Q: The target is a eukaryotic E2 ubiquitin-conjugating enzyme, possibly one domain of it, and the binder is a 93-residue minibinder. The structures and the verdicts on binding discussed here are all computed; none is a laboratory measurement.
Target sequence: MSTPARRRLIRDFKKLQQDPPSGISGAPCDNDIMKWSAVIFGPDDTAWEGGTFKLTMHFTEDYPNKPPVVKFVCRLFHPNVYADGGICLDILQNNWSPIYDIAAVLTSIQSLLCDPNPNSPANSEAARLFQENPREYHKRVQATVEASWT
Starting binder sequence: RRRLRRLRELFMELFQELMKDFFEENSSSALDDDDDGDGDDDVTNTSFSQLFMEFIVLYSRFMREARRQDPRDDRELYREFRREILRRRRRRR

Predicted complex (target, then binder):
Amino acid sequence: MSTPARRRLIRDFKKLQQDPPSGISGAPCDNDIMKWSAVIFGPDDTAWEGGTFKLTMHFTEDYPNKPPVVKFVCRLFHPNVYADGGICLDILQNNWSPIYDIAAVLTSIQSLLCDPNPNSPANSEAARLFQENPREYHKRVQATVEASWT
Amino acid sequence: RRRLRRLRELFMELFQELMKDFFEENSSSALDDDDDGDGDDDVTNTSFSQLFMEFIVLYSRFMREARRQDPRDDRELYREFRREILRRRRRRR
């Protein structure tokens, strides 16, 4: 049965296929356009380069008026990523706008990898190292990138 | 490494083209600008999801192999990847 949310998700998928942003991809899961799998590749020329980070996205019938719930599948060492893979990002919470689509969400998360917000820590150890010990932080990021290959 | 970056770009380019072609082949009447595509709007996405997940599996396997091998093998790795992903696309109907 077609709903406004489902029709919008089909349009978002069409746009994603026709004009894919660099380093991201995604598709709806089997038999449920309200649930998606996605991948974000770490941006070139950053400490995250080479990383292959899988995500899930869950939408409600209030989409696009409410954001999806987006989680990394595997644990990431990142200041704004919770242990369960949840993501602390303002556009997924209080700063959501219906004008954002799936490509915008994934692109924003990709940018968050390289531009963490230490004032919204979901992972306090990562936030502390980001601020206080950048060399050790980057070693942990490299380990995270390598772990993403499995 | 620039070699692995280039290979990733080639794999992604191929996959994006395959997904775009597959999407147009299976969804064009339902997802055009018109608005007349009632029951066709509900793309089940079974074939899209399976192709996406198979890309992730193949990409991971081939990039692992590329990290172990001499750069001179990259052209053959790409050809093998292409054969595998096209074979799996053909099995989706």
The first mutant has two changes in the binder: glutamate in place of Gly37, in a loop, and glutamine in place of Ser60, in helix 3. How does it compare with the starting design?

A: It is a better predicted binder, and it becomes the working design. Ser60 has no steady contact with the target, whereas Gln60 lies against target Thr52 and its side chain hydrogen-bonds to the backbone of target Ser148. Glutamine's longer polar side chain probably makes that reach possible. Position 37 has no steady contact before or after, so the contacts point to Gln60, though the two changes are not tested apart. Nearby, binder Thr44 gains contact with target Ile33, while Thr46 loses its hydrogen bond to target Asn31.

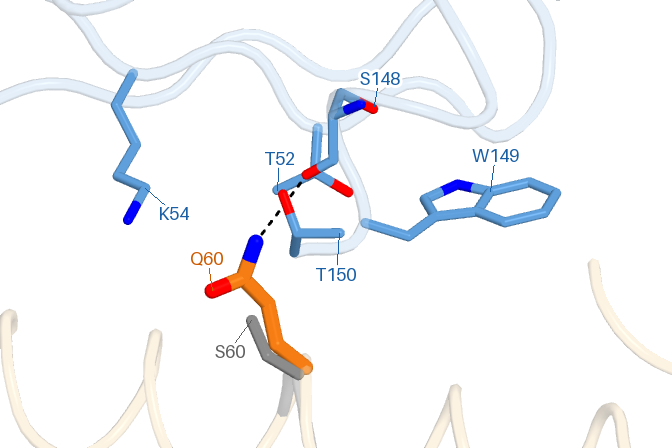
Glutamine in place of Ser60, with the old side chain gray, the new one orange and target residues, including Thr52, Ser148 and Trp149, blue. These views use one predicted model apiece and draw its polar contacts as dashes; the description keeps to bonds found in a majority of the models.

Q: Next, alanine in place of Phe15, in helix 1, together with glutamine in place of Phe48, in helix 3?

A: This pair is predicted to be severely damaging, so the working design stays as it was. Phe48 normally rests against target Phe13, while Phe15 only grazes target Ser25. With both changed, the model no longer places the binder with confidence, so there are no new contacts to read. A likely reason is the loss of nonpolar aromatic surface, but the pair cannot show which phenylalanine matters more.

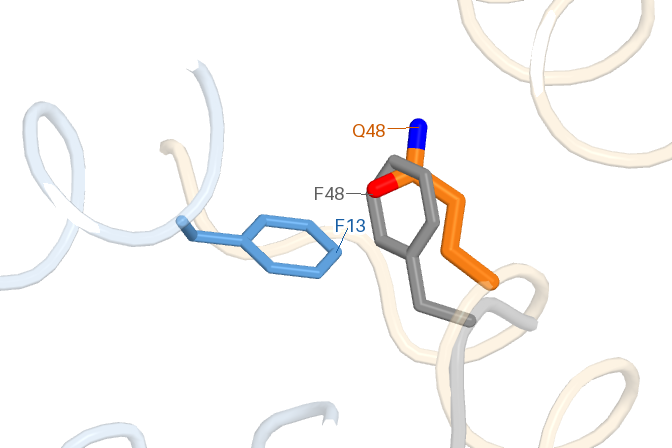
Glutamine in place of Phe48, shown with target Phe13.

Q: What of arginine in place of Met12, in helix 1, with glycine in place of Ser49, in helix 3?

A: The mutant is predicted to boost binding, and both changes are carried forward. Arg12 keeps the contact with target Phe41 that Met12 had. Ser49 sits against target Cys29 and Asp30; Gly49 instead forms backbone hydrogen bonds, one with the backbone of target Pro28 and one to Asp30. Having no side chain, glycine may let the two chains come closer here. Binder Thr44 also gains a backbone pairing with target Asn31, and binder Arg8 shifts its salt bridge from target Asp44 to Glu49 and touches Gly50. The share owed to each change remains unknown.

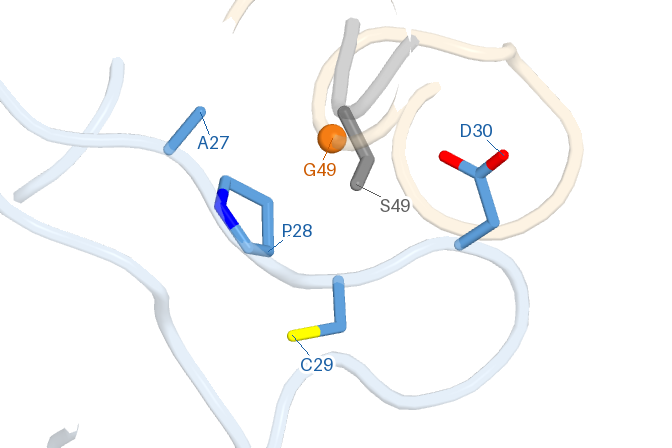
Glycine in place of Ser49, beside target Ala27, Pro28, Cys29 and Asp30.

Q: Now take arginine in place of Glu9 and tyrosine in place of Phe23, both in helix 1.

A: The two together are predicted to be tolerated, with no real difference from the working design, which is kept. Tyr23 holds the same three target neighbors as Phe23: Phe13, Lys14 and Gln17. Its retained aromatic ring plausibly explains that. Glu9 sits near target Asp44, a pairing of like charges, yet Arg9 makes only slight contact there, and relieving the clash brings no visible gain.

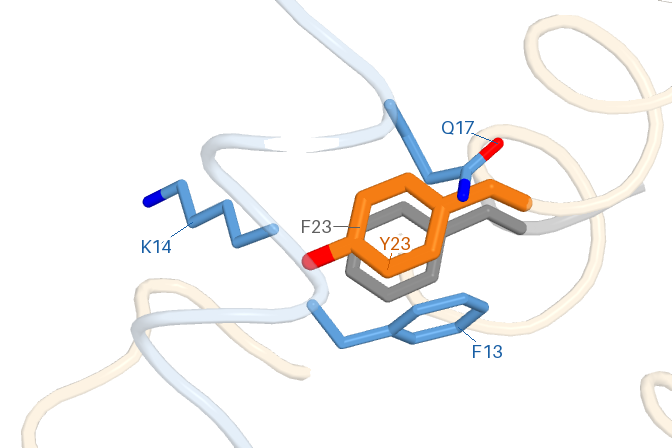
Tyrosine in place of Phe23, near target Phe13, Lys14 and Gln17.

Q: And valine in place of Ala30, in a loop, plus serine in place of Arg67, in helix 3?

A: This is a poorer predicted binder, and the working design is unchanged. Arg67 lies against target Trp149, and Ser67 loses that contact, probably because its side chain is too short. Ala30 has only a slight touch on target Lys14 and Gln18, and Val30 has nothing steady. Binder Met53 picks up target Ser37 and Tyr59 picks up Thr52, but these gains do not rescue the mutant. Arg67 looks like the larger loss, though the changes come as a pair.

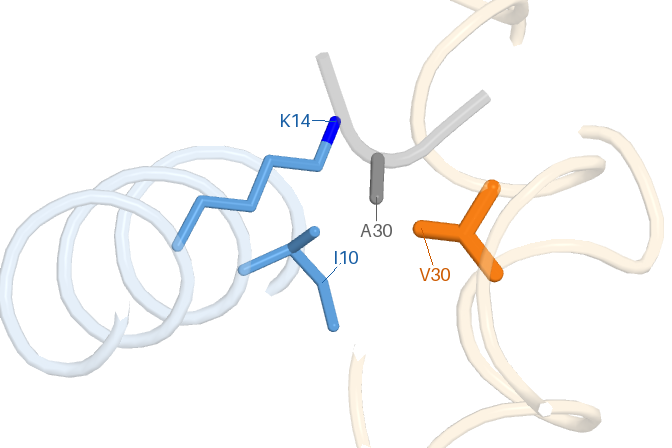
Valine in place of Ala30, with the old binder laid onto the new pose, near target Ile10 and Lys14.

Q: Consider tyrosine in place of Gly49 and glycine in place of Gln60, both in helix 3.

A: Binding is predicted to diminish sharply, and neither change is kept. Tyr49 does find partners: it covers target Pro28, Cys29 and Asp30 and hydrogen-bonds to Ser37. But the backbone hydrogen bonds of Gly49 disappear, as does the one from binder Gln50 to Asp30, perhaps because the bulky ring holds the backbones apart. At the other site, Gly60 gives up the contacts with Thr52 and Ser148 and merely brushes Trp149. Binder Phe48 gains target Gln17 and Ala27, so a fuller list of side-chain contacts is no guarantee of a better design.

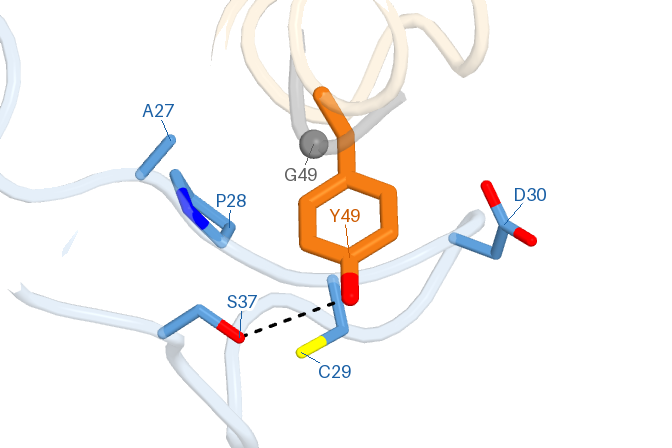
Tyrosine in place of Gly49, beside target Pro28, Cys29, Asp30 and Ser37.

Q: What about glutamate in place of Asp33, in a loop, with arginine in place of Gln50, in helix 3?

A: The mutant scarcely differs from the working design in the predictions, so the design is left alone. Position 33 has no steady contact either way. Arg50 keeps the backbone hydrogen bond to target Asp30 and adds a salt bridge to it, as opposite charges would suggest. Why that extra bond brings no benefit is not clear from the contacts.

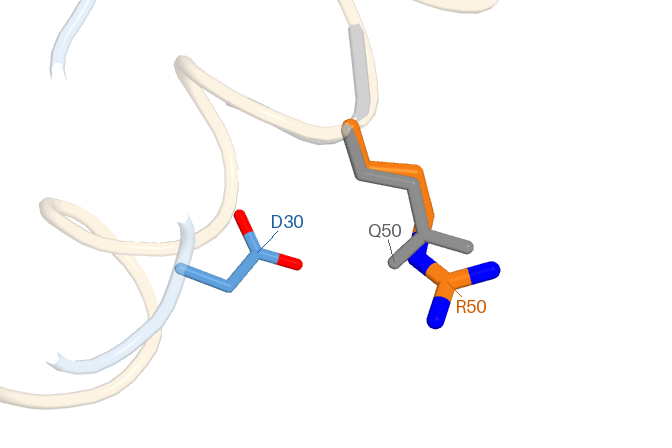
Arginine in place of Gln50, next to target Asp30.

Q: Next come histidine in place of Phe52 and leucine in place of Tyr59, both in helix 3.

A: Together they are predicted to be highly damaging, and the working design stands. Phe52 fills a site formed by target Ser25, Gly26, Ala27, Ser37, Ala38 and Val39, and Tyr59 sits against target Phe41. The mutant has no reliable predicted placement. Histidine is more polar than phenylalanine and leucine has no aromatic ring, so either could weaken its site; the pair does not say which does.

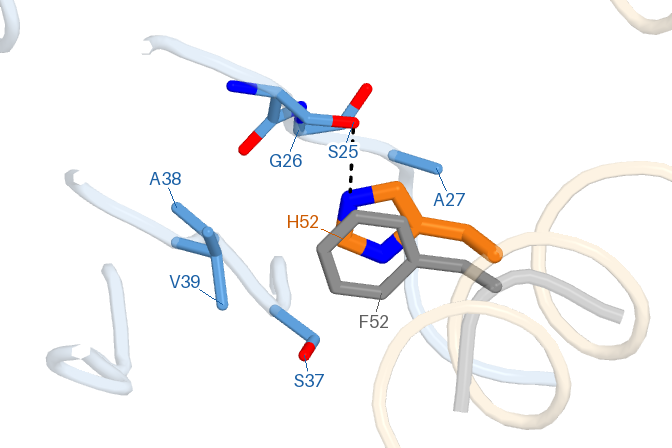
Histidine in place of Phe52, among target residues Ser25 to Ala27 and Ser37 to Val39.

Q: How about glutamine in place of Arg8 and histidine in place of Phe23, both in helix 1?

A: This mutant is a poorer predicted binder, and it is set aside. Gln8 loses the salt bridge to target Glu49 and only skims Gly50. His23 still meets target Phe13 and Lys14 but lets go of Gln17. Since tyrosine at 23 is tolerated in an earlier pair, histidine's greater polarity may be what suits this site less, although the change at Arg8 could contribute.

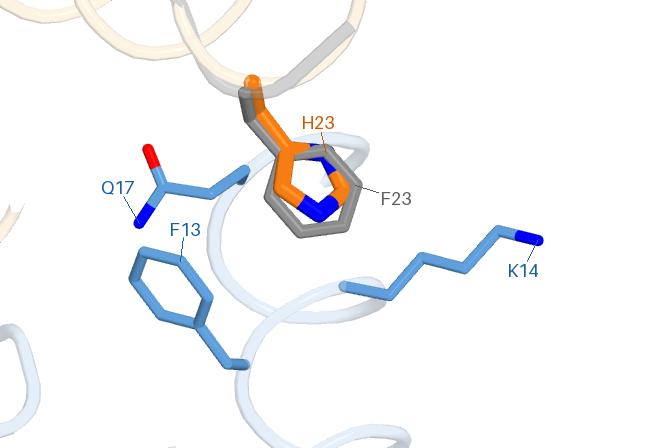
Histidine in place of Phe23, near target Phe13, Lys14 and Gln17.

Q: Try leucine in place of Arg8, in helix 1, with tryptophan in place of Asp40, in helix 2.

A: The predictions call this pair tolerated, about level with the working design, which remains in place. Leu8, having no charge, cannot keep the salt bridge to target Glu49 and has no steady contact. Trp40 touches target Ile10, just as Asp40 does. Elsewhere the binder gains contacts from Gln16 to target Ser25, Tyr59 to Thr52 and Met63 to Trp149, and loses the backbone pairing of Thr44 with Asn31. These shifts may offset one another.

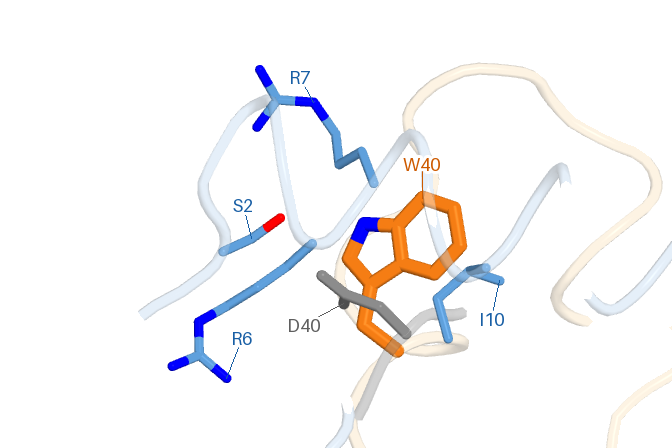
Tryptophan in place of Asp40, near target Ser2, Arg6, Arg7 and Ile10.

Q: Then threonine in place of Phe52 and isoleucine in place of Tyr59, again in helix 3?

A: A large loss of binding is predicted, and the working design does not move. Again no confident placement emerges, so only the old contacts can guide us: Phe52 in its site between target Ser25 and Val39, Tyr59 against Phe41. Threonine is much smaller than phenylalanine and probably leaves that site underfilled. Isoleucine, like leucine before it, has no aromatic ring, but both positions change together once more.

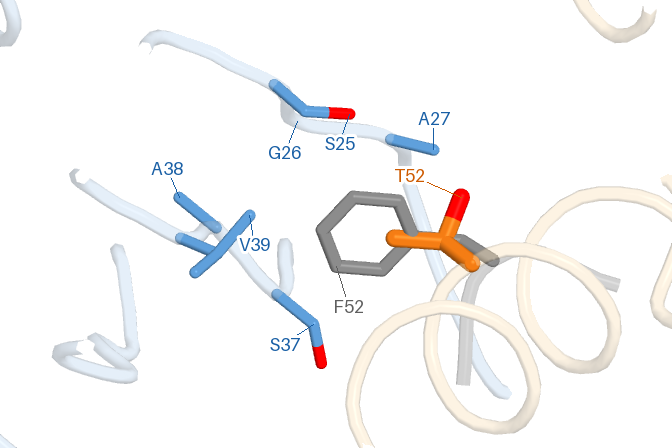
Threonine in place of Phe52, among target residues Ser25 to Ala27 and Ser37 to Val39.

Q: What happens with aspartate in place of Ser47, in a loop, and tyrosine in place of Arg67, in helix 3?

A: The mutant is predicted to bind far more weakly, so it is not adopted. Tyr67 still covers target Trp149, and binder Arg64 joins it there. The losses lie elsewhere: the backbone hydrogen bonds of Gly49 and Gln50 to target Asp30, and that of Thr44 with Asn31. Ser47 lies close to Asp30, so a new negative charge may push this stretch away, though a part for Tyr67 cannot be excluded.

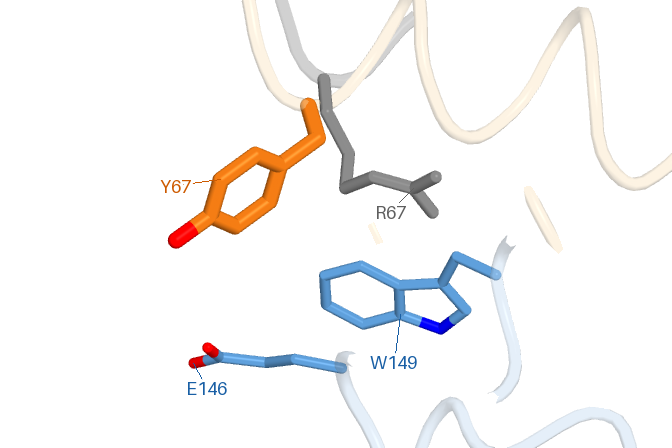
Tyrosine in place of Arg67, near target Glu146 and Trp149.

Q: And aspartate in place of Glu9, in helix 1, with valine in place of Gln50, in helix 3?

A: No meaningful change in binding is predicted, and the working design carries on. Val50 keeps the backbone hydrogen bond to target Asp30 and also rests against it; that bond presumably survives because it does not depend on the side chain. Asp9 has no steady contact. Binder Arg8 gains a salt bridge to target Asp44 but leaves Gly50, Gln16 hydrogen-bonds to the backbone of Ile24, and Met53 reaches Ser37.

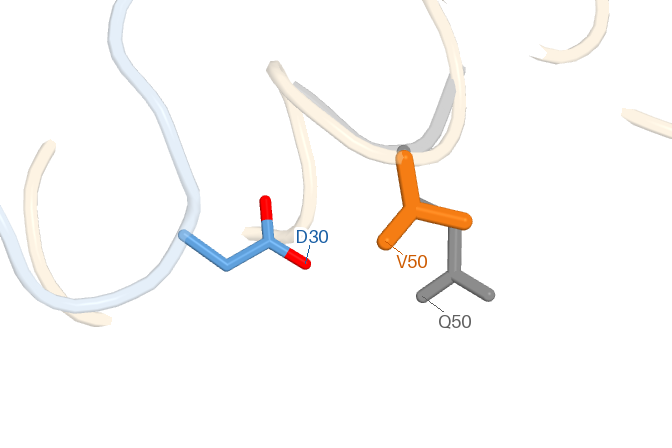
Valine in place of Gln50, next to target Asp30.

Q: Consider lysine in place of Ala30, in a loop, and glutamate in place of Tyr59, in helix 3.

A: This pair is predicted to be badly damaging, and the working design is retained. The model gives no dependable placement. Glutamate would put a charge where Tyr59 meets the aromatic ring of target Phe41, a plausible reason for the loss. Lys30 would also come near target Lys14, a like charge, so the blame cannot be assigned with certainty.

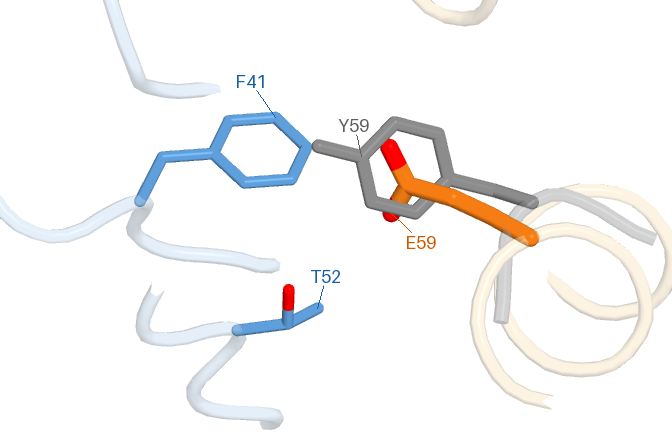
Glutamate in place of Tyr59, near target Phe41 and Thr52.

Q: What about leucine in place of Arg8 and valine in place of Gln16, both in helix 1?

A: The result is predicted to be neutral, and the working design is kept. Val16 stays against target Pro20, where a nonpolar side chain is a reasonable fit. Leu8 again has no steady contact, while binder Met63 and Arg64 both gain target Trp149, which may make up for the lost salt bridge.

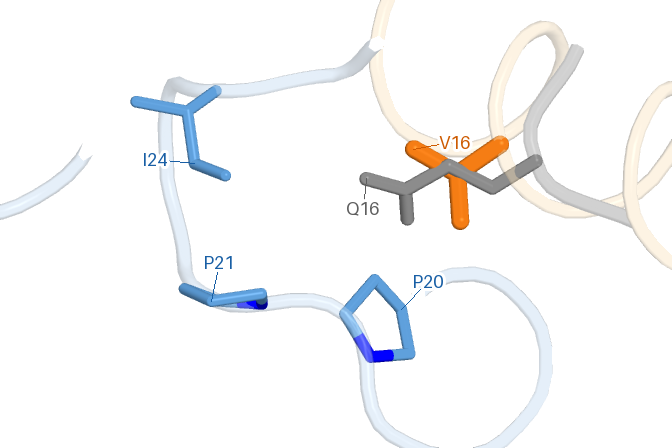
Valine in place of Gln16, near target Pro20, Pro21 and Ile24.

Q: Which design is the overall best?

A: It is the one with four changes from the start: Arg12, Glu37, Gly49 and Gln60. It is predicted to bind far better than the starting design.
Final binder sequence: RRRLRRLRELFRELFQELMKDFFEENSSSALDDDDDEDGDDDVTNTSFGQLFMEFIVLYQRFMREARRQDPRDDRELYREFRREILRRRRRRR

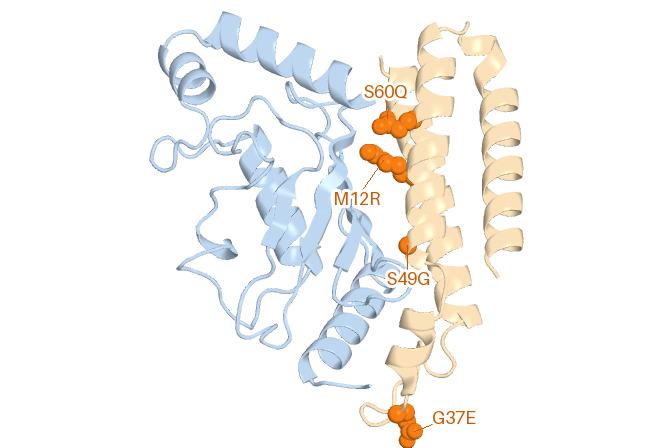
The whole final complex, target pale blue and binder pale orange, with the side chains that differ from the start as orange spheres.

Q: So what does this target want from a binder?

A: The predictions favor a nonpolar, aromatic core. Position 52 needs a large nonpolar side chain for the site between target Ser25 and Val39, and position 59 an aromatic one against Phe41. Every mutant altering either fares far worse, though never with one of them changed alone. Phenylalanine at 48 also seems valuable, and position 23 accepts phenylalanine or tyrosine, with histidine doubtful.

Around that core, backbone contact counts. Glycine suits position 49, where bulk is best avoided, and position 50 tolerates varied side chains while its backbone holds target Asp30. New negative charge near Asp30, as at position 47, looks risky. Near the end of the target chain, a long polar side chain at 60 and arginine at 67 are favored, though both rest on paired changes.

Arg5 forms salt bridges with target Asp44, Asp45 and Glu49, so positive charge fits there, but it is never varied. Arg8 looks replaceable by leucine, and positions 9 and 16 are also forgiving in the pairs tried.